# Shaping a Minibinder Against a Mycoplasmatota Transcription Termination Factor

The target is a transcription termination factor from Mycoplasmatota, or possibly one domain of it.

Target sequence: MKSRRKNRIEIVNVLYSCELLNQYNLKSIFELNDELTSEQFLQIEKIALNKGYLIRIISRFLDKKTWEQESPLIRAILLNATFELLMIDPKIAINEAIEVTKDFFGEENNLHKHVNKVIDNVYKFFVVNEAIIRKYIK

Starting minibinder, 64 residues: NSAKVLKVLSGTNPEAAELAAKVIKEKKEAGLEDEDKIVEAIYDAVAEKYPDEGMDVLLEVADQ

Structure prediction before any mutation:
């Protein structure tokens, strides 16, 4: 039985592959990753369908960096974490984003602090605009 | 600010802008002065009839 952390890392790895290829072909994703649960596939599908809005929201808080300048793996982490801010307890979503970043990169490069700052600011934006955002991100 | 929302919507979708203008007029005639509530009413109406436009408007207004 896989932990929720491991399930999230698997989602991020799929998103990372899509970001590397600049391609979100859902049929190919589902065929190549048949070991994933239905819940994992649904989350990947929803992130992909809302990606344009998620990118625009995240990009507001990248501080002197464009989305394209962000590494593909950090982009995948940010996409998943931003989506999860709307679906689960925000404290859990933020903590998981930080821990997933540490799992991929370690702590010495401070990338987890970068992710923390971005996701904290996205969360504050969601709090102010929650009702409106939930009407458009499904 | 309802005027800012209307301006952004006018540059994006004139039909949705027309709906927003009607909402602003109706709410102000009814005595609603709280701009945050007027803006929420605009997004509610736009979400129902033009489901793709409200997030675009929100994000463009926020980028200002």
């Amino acid at each position: 039985m896989k932990s929720r952390r491991k399930n999230r890392i698997e989602i991020v790895n799929v998103l990372y592959s899509c970001e590397l290829l600049n391609q979100y072909n859902l049929k190919s994703i589902f065929e190549l990753n048949d070991e994933l649960t239905s819940e994992q596939f649904l989350q990947i599908e929803k992130i992909a369908l809302n990606k344009g809005y998620l990118i625009r929201i995240i990009s507001r808080f990248l501080d002197k960096k464009t989305w394209e300048q962000e590494s593909p793996l950090i982009r995948a982490i940010l996409l998943n974490a931003t989506f999860e801010l709307l679906m689960i307890d925000p404290k859990i979503a933020i903590n998981e984003a930080i821990e997933v970043t540490k799992d991929f990169f370690g702590e010495e490069n401070n990338l987890h602090k970068h992710v923390n700052k971005v996701i904290d600011n996205v969360y504050k934006f969601f709090v102010v605009n929650e009702a409106i955002i939930r009407k458009y991100i499904k | 600010n309802s005027a800012k929302v209307l301006k952004v919507l006018s540059g994006t979708n004139p039909e949705a802008a027309e709906l927003a203008a009607k909402v602003i007029k109706e709410k102000k005639e009814a005595g609603l002065e709280d701009e945050d509530k007027i803006v929420e009413a605009i997004y509610d109406a736009v979400a129902e009839k033009y489901p793709d436009e409200g997030m675009d408007v929100l994000l463009e207004v926020a980028d200002q």

The target's site is helical, offering aromatic rings (Tyr53, Phe125, Tyr136), aliphatic side chains (Ile132, Ile133) and positive charges (Arg56, Arg60, Lys135). The starting binder, the initial running best, meets it with helices 3 and 4. Every structure and effect on binding described here is computed rather than measured.

## The surface around target Tyr53 and Ile132

The first design puts alanine in place of Val46 in helix 3 and valine in place of Asp52 in helix 4, and ranks lower. The original residues only graze target Tyr136 and Tyr53, respectively, so their contacts do little to explain why the variant cannot be placed reliably.

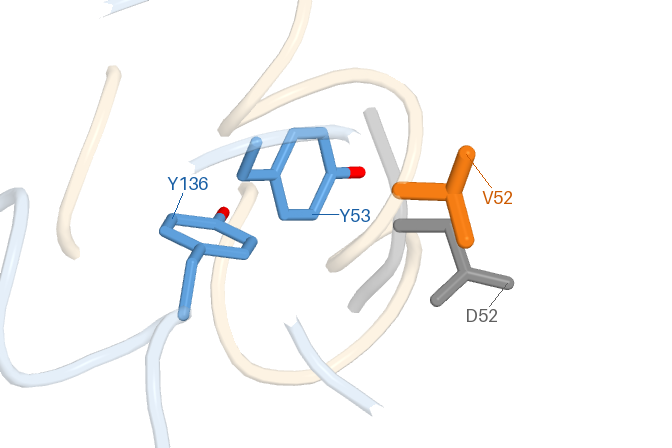
Valine in place of Asp52, overlaid on the earlier pose near target Tyr53 and Tyr136, with the old side chain gray, the new one orange and target residues blue. In every panel, a dashed line is a polar contact in that particular model; a bond that most other predictions lack is treated as absent in the text.

Alanine in place of Glu53 and lysine in place of Leu58, both in helix 4, are predicted to weaken binding. Glu53 has no lasting partner, whereas Leu58 rests against target Asn129, Ile132 and Ile133. A charge on this largely nonpolar patch may be why no clear binding mode emerges.

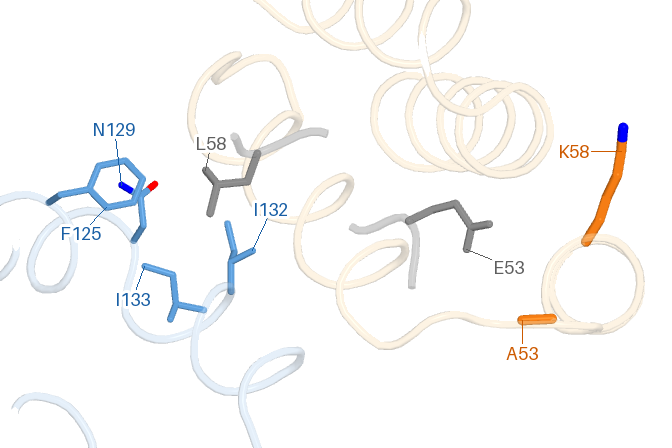
Lysine in place of Leu58 and alanine in place of Glu53, overlaid on the earlier pose with target Asn129, Ile132 and Ile133.

With only leucine in place of Asp52, the design ranks lower and its placement is uncertain. Position 52 therefore matters despite its marginal contact with target Tyr53, perhaps because a carboxylate suits this polar, positively charged edge.

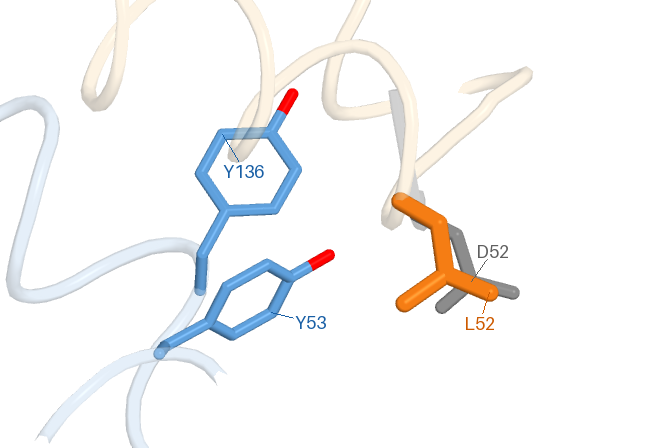
Leucine in place of Asp52, overlaid on the earlier pose beside target Tyr53 and Tyr136.

The next design combines tyrosine in place of Asp44 and valine in place of Ala47 in helix 3 with tryptophan in place of Ala62 in helix 4. It ranks about the same and is not kept. Val47 lies against target Lys135 and Tyr136, while Trp62 reaches beyond target Phe125 to Phe61, Lys124 and Val128 and makes a backbone hydrogen bond with Arg60. Binder Pro51 and Asp52 also gain hydrogen bonds. Position 44, however, trades its salt bridge to Lys135 for packing, which may offset these gains.

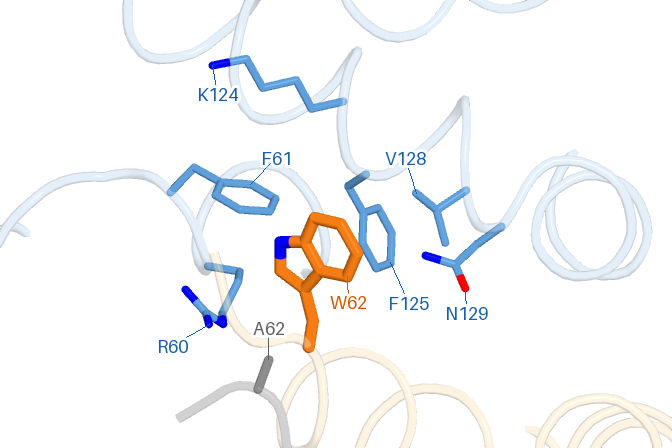
Tryptophan in place of Ala62 near target Arg60, Phe61 and Phe125, with the old binder overlaid on the new pose.

Tyrosine in place of Leu58, on its own, is predicted to weaken binding. No dependable pose replaces the leucine's fit against target Ile132 and Ile133, suggesting that the ring's bulk or its hydroxyl is poorly accommodated.

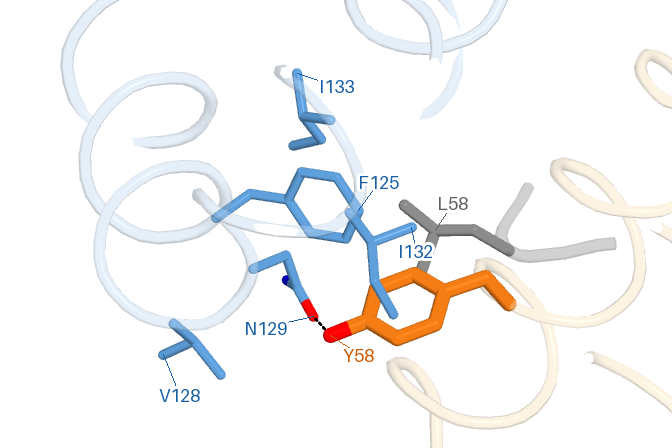
Tyrosine in place of Leu58 among target Phe125, Asn129, Ile132 and Ile133.

## The neighborhood of target Tyr136

Phenylalanine in place of both Tyr43 and Ala47, in helix 3, leaves the ranking essentially unchanged, and the starting design stays. Phe43 meets target Ile132 as the tyrosine does, but Phe47 gives up the alanine's packing and backbone hydrogen bond with target Tyr136. Compensation may come from new backbone bonds between binder Pro51 and Met55 and that tyrosine, and from a salt bridge between Asp52 and target Arg56.

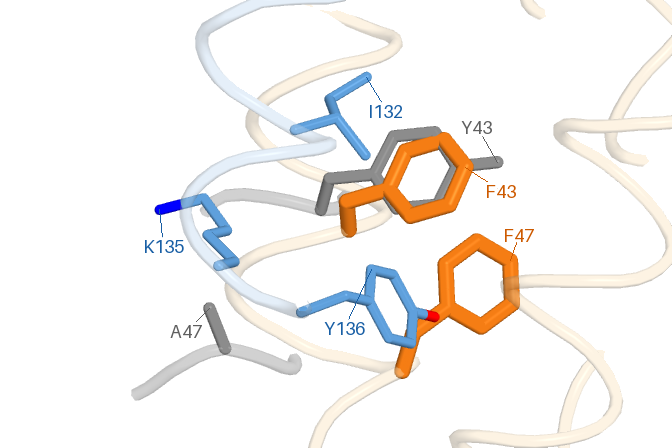
Phenylalanine in place of Tyr43 and Ala47, beside target Ile132, Lys135 and Tyr136.

A design with isoleucine in place of Gly54 and tyrosine in place of Leu59, both in helix 4, ranks lower. In the running best, Gly54 makes a backbone hydrogen bond to target Tyr136, and Leu59 lies against target Arg56 and Phe125. Either larger side chain could disturb this fit, but the variant's pose is too uncertain to tell.

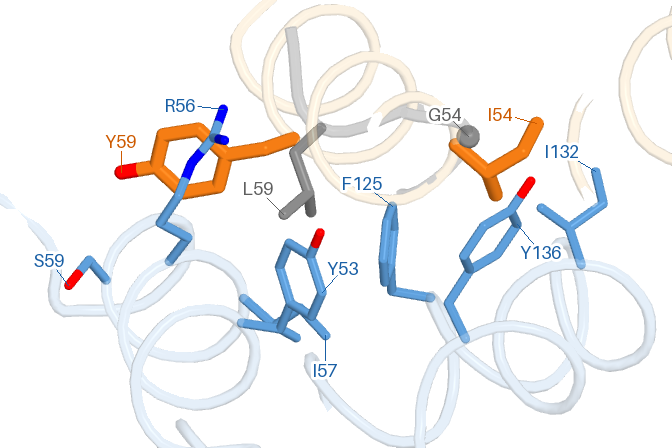
Tyrosine in place of Leu59 and isoleucine in place of Gly54, overlaid on the earlier pose with target Arg56, Phe125 and Tyr136.

Glutamate in place of Asp52 with alanine in place of Gly54 is predicted to weaken binding. Each adds just one carbon, near target Tyr53 and Tyr136 respectively, yet no convincing complex results. The contacts leave the cause open.

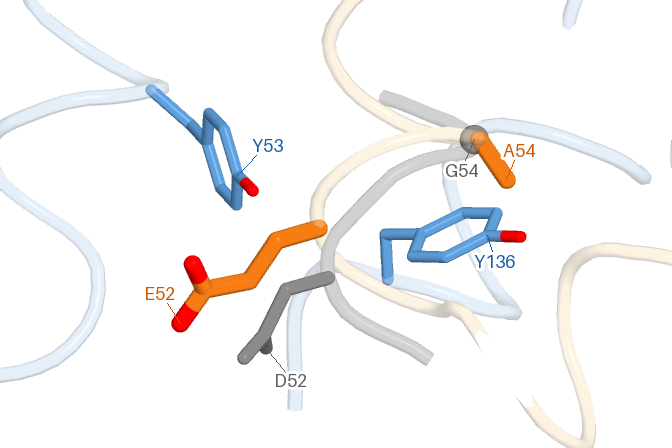
Glutamate in place of Asp52 and alanine in place of Gly54, overlaid on the earlier pose with target Tyr53 and Tyr136.

Pairing methionine in place of Tyr43 with valine in place of Ala47 gives a design that ranks higher and becomes the running best. Met43 retains the contact with target Ile132, and Val47 covers target Lys135 as well as Tyr136. Binder Pro51 gains a backbone hydrogen bond to Tyr136, and Asp52 gains a hydrogen bond to target Tyr53 and a salt bridge to Arg56. Together the flexible methionine and compact valine may seat the helices better.

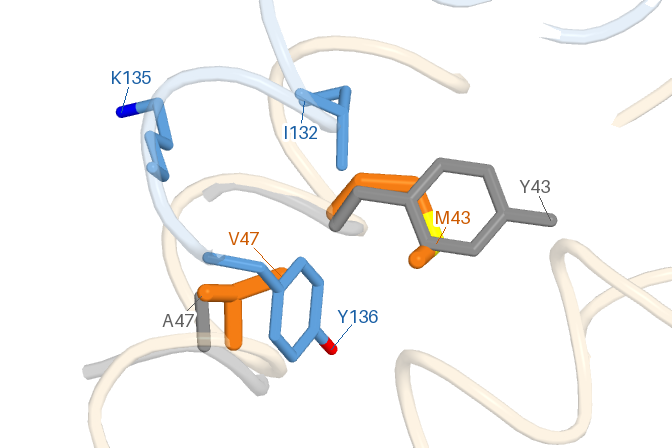
Valine in place of Ala47 and methionine in place of Tyr43 near target Ile132, Lys135 and Tyr136, with the old binder overlaid on the new pose.

## The target helix bearing Ile132 and Lys135

On this background come phenylalanine in place of Ser2 in helix 1, leucine in place of Gly54 and phenylalanine in place of Leu58. The design ranks higher, and all three carry forward. Unlike the serine, Phe2 engages the target, at Ala131, Ile132 and Lys135. Leu54 settles against target Tyr136, and Phe58 occupies the leucine's patch, hinting that tyrosine's difficulty there is its hydroxyl. Binder Glu40 gains a salt bridge to Lys135. The added nonpolar surface plausibly outweighs the loss of Asp52's polar bonds and of Met55's contact with target Ile57.

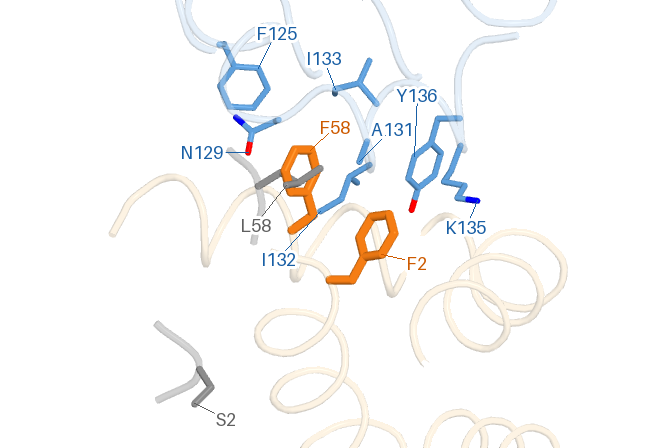
Phenylalanine in place of Leu58 and Ser2, with target Phe125, Ala131, Ile132, Ile133 and Lys135.

Glutamine in place of Glu40 and asparagine in place of Asp44, both in helix 3, together with leucine in place of Asp52, are predicted to weaken binding greatly. The amides cannot reproduce the acids' salt bridges to target Lys135, and the binder has no well-defined position. Lost charge is a likely contributor, although Leu52 is already unfavorable alone in the starting design.

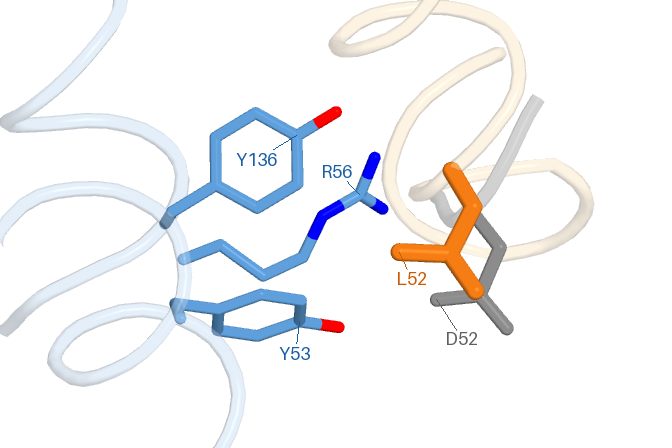
Leucine in place of Asp52, overlaid on the earlier pose with target Tyr53, Arg56 and Tyr136.

## Between target Arg56 and Tyr136

With isoleucine in place of Asp52 and glutamate in place of Asp56 in helix 4, the design ranks far lower and yields no trustworthy pose. In the running best, Asp56 forms a salt bridge with target Arg56, which Asp52 brushes. Removing one acid and lengthening the other may spoil the charge pairing.

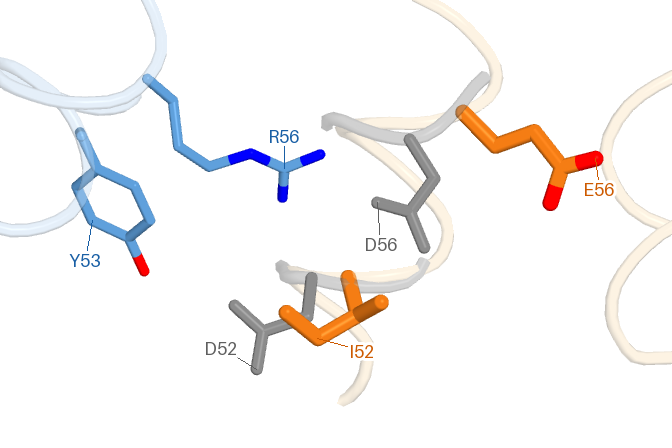
Isoleucine in place of Asp52 and glutamate in place of Asp56, overlaid on the earlier pose with target Tyr53 and Arg56.

Arginine in place of both Glu40 and Leu54 is predicted to weaken binding sharply. The changes remove an acidic partner of target Lys135 and a nonpolar partner of target Tyr136. The pose is unresolved, but repulsion from this basic site is a reasonable inference.

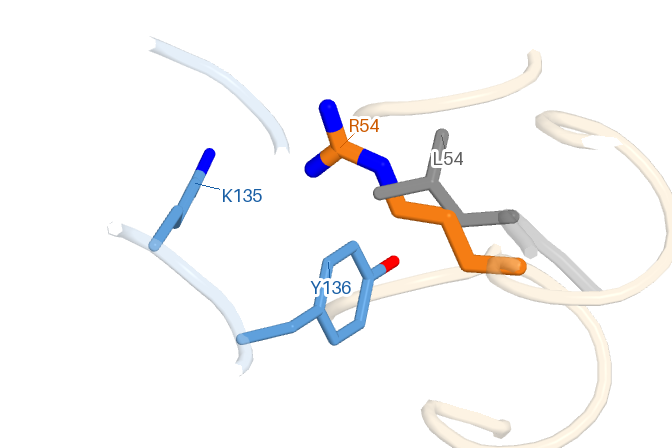
Arginine in place of Leu54, near target Lys135 and Tyr136.

Phenylalanine in place of Met55, in helix 4, is predicted to strengthen binding, and this design becomes the running best. The ring preserves the methionine's contacts with target Tyr53, Arg56 and Tyr136, including the backbone hydrogen bond to Tyr136, and also reaches Ile57. Binder Asp52 recovers its hydrogen bond to Tyr53. This lone change earns the credit, probably because a broad, rigid ring better fills the space between the target's tyrosines.

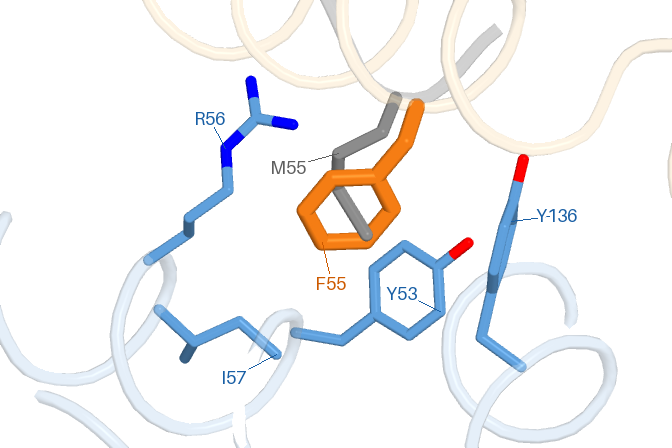
Phenylalanine in place of Met55 among target Tyr53, Arg56, Ile57 and Tyr136.

## The flanks at target Ile132 and Phe125

Glutamate in place of Lys22 in helix 2, with phenylalanine in place of Met43, ranks higher, and both changes are kept. Met43 by now leans only on target Lys135, whereas Phe43 spans Ile132 too. Binder Leu59 adds a backbone hydrogen bond to target Arg60. Position 22 has no persistent contact in either form, though its charge reversal could help at a distance.

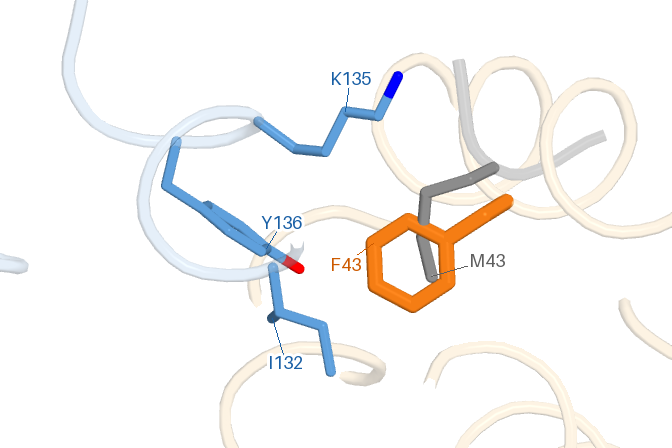
Phenylalanine in place of Met43, beside target Ile132, Lys135 and Tyr136.

A design with methionine in place of Phe43 and tyrosine in place of Ala62 ranks far lower. Met43 still meets target Ile132 and Lys135, and Tyr62 touches target Phe61 as well as Phe125. Binder Glu40 loses packing against Lys135, while Val47 and Leu59 gain contacts. These shifts do not explain so large a fall.

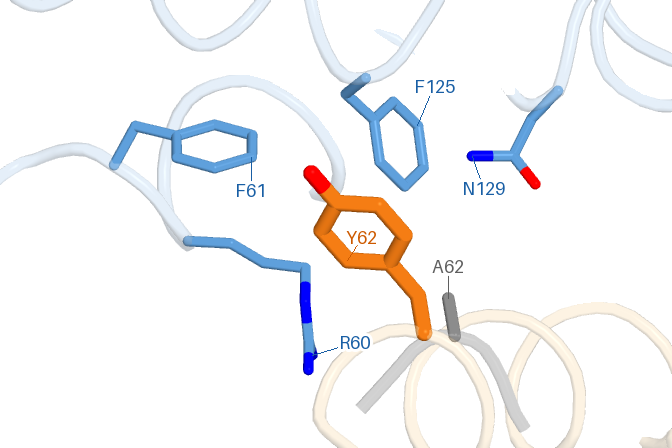
Tyrosine in place of Ala62, near target Arg60, Phe61, Phe125 and Asn129.

## The interface as a whole

The best design overall is the one that introduces Glu22 and Phe43 while retaining Phe2, Val47, Leu54, Phe55 and Phe58. It ranks far higher than the start, and its interface is predicted with confidence.

Its sequence: NFAKVLKVLSGTNPEAAELAAEVIKEKKEAGLEDEDKIVEAIFDAVVEKYPDELFDVFLEVADQ

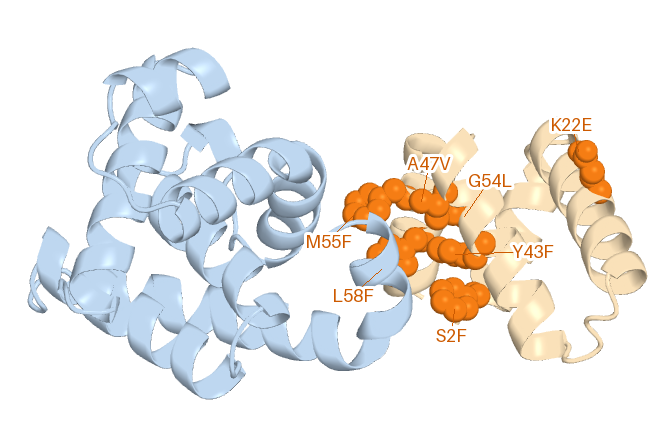
The whole final complex, with the target pale blue, the binder pale orange and side chains that differ from the start as orange spheres.

The predictions favor an aromatic, nonpolar center. Binder Phe55 sits among target Tyr53, Ile57 and Tyr136, Phe58 covers target Phe125, Ile132 and Ile133, and Phe2 and Phe43 meet target Ile132 and Lys135. Aliphatic residues complete the surface, with Val47 on target Tyr136, Leu59 along the target's arginines and Ala62 on target Phe125. Of the changes kept, only Phe55 is tested alone.

Around this center, the predictions favor acids: binder Glu40 and Asp44 for target Lys135, Asp52 for target Tyr53, Asp56 for target Arg56 and Asp63 for target Arg60. They disfavor leucine at binder position 52 and tyrosine at 58. Evidence from combined changes also argues against other replacements of Asp52, removing the acids around Lys135, and positive charge at 40, 54 or 58. Large rings at 62 add contacts, but neither design carrying one ranks higher.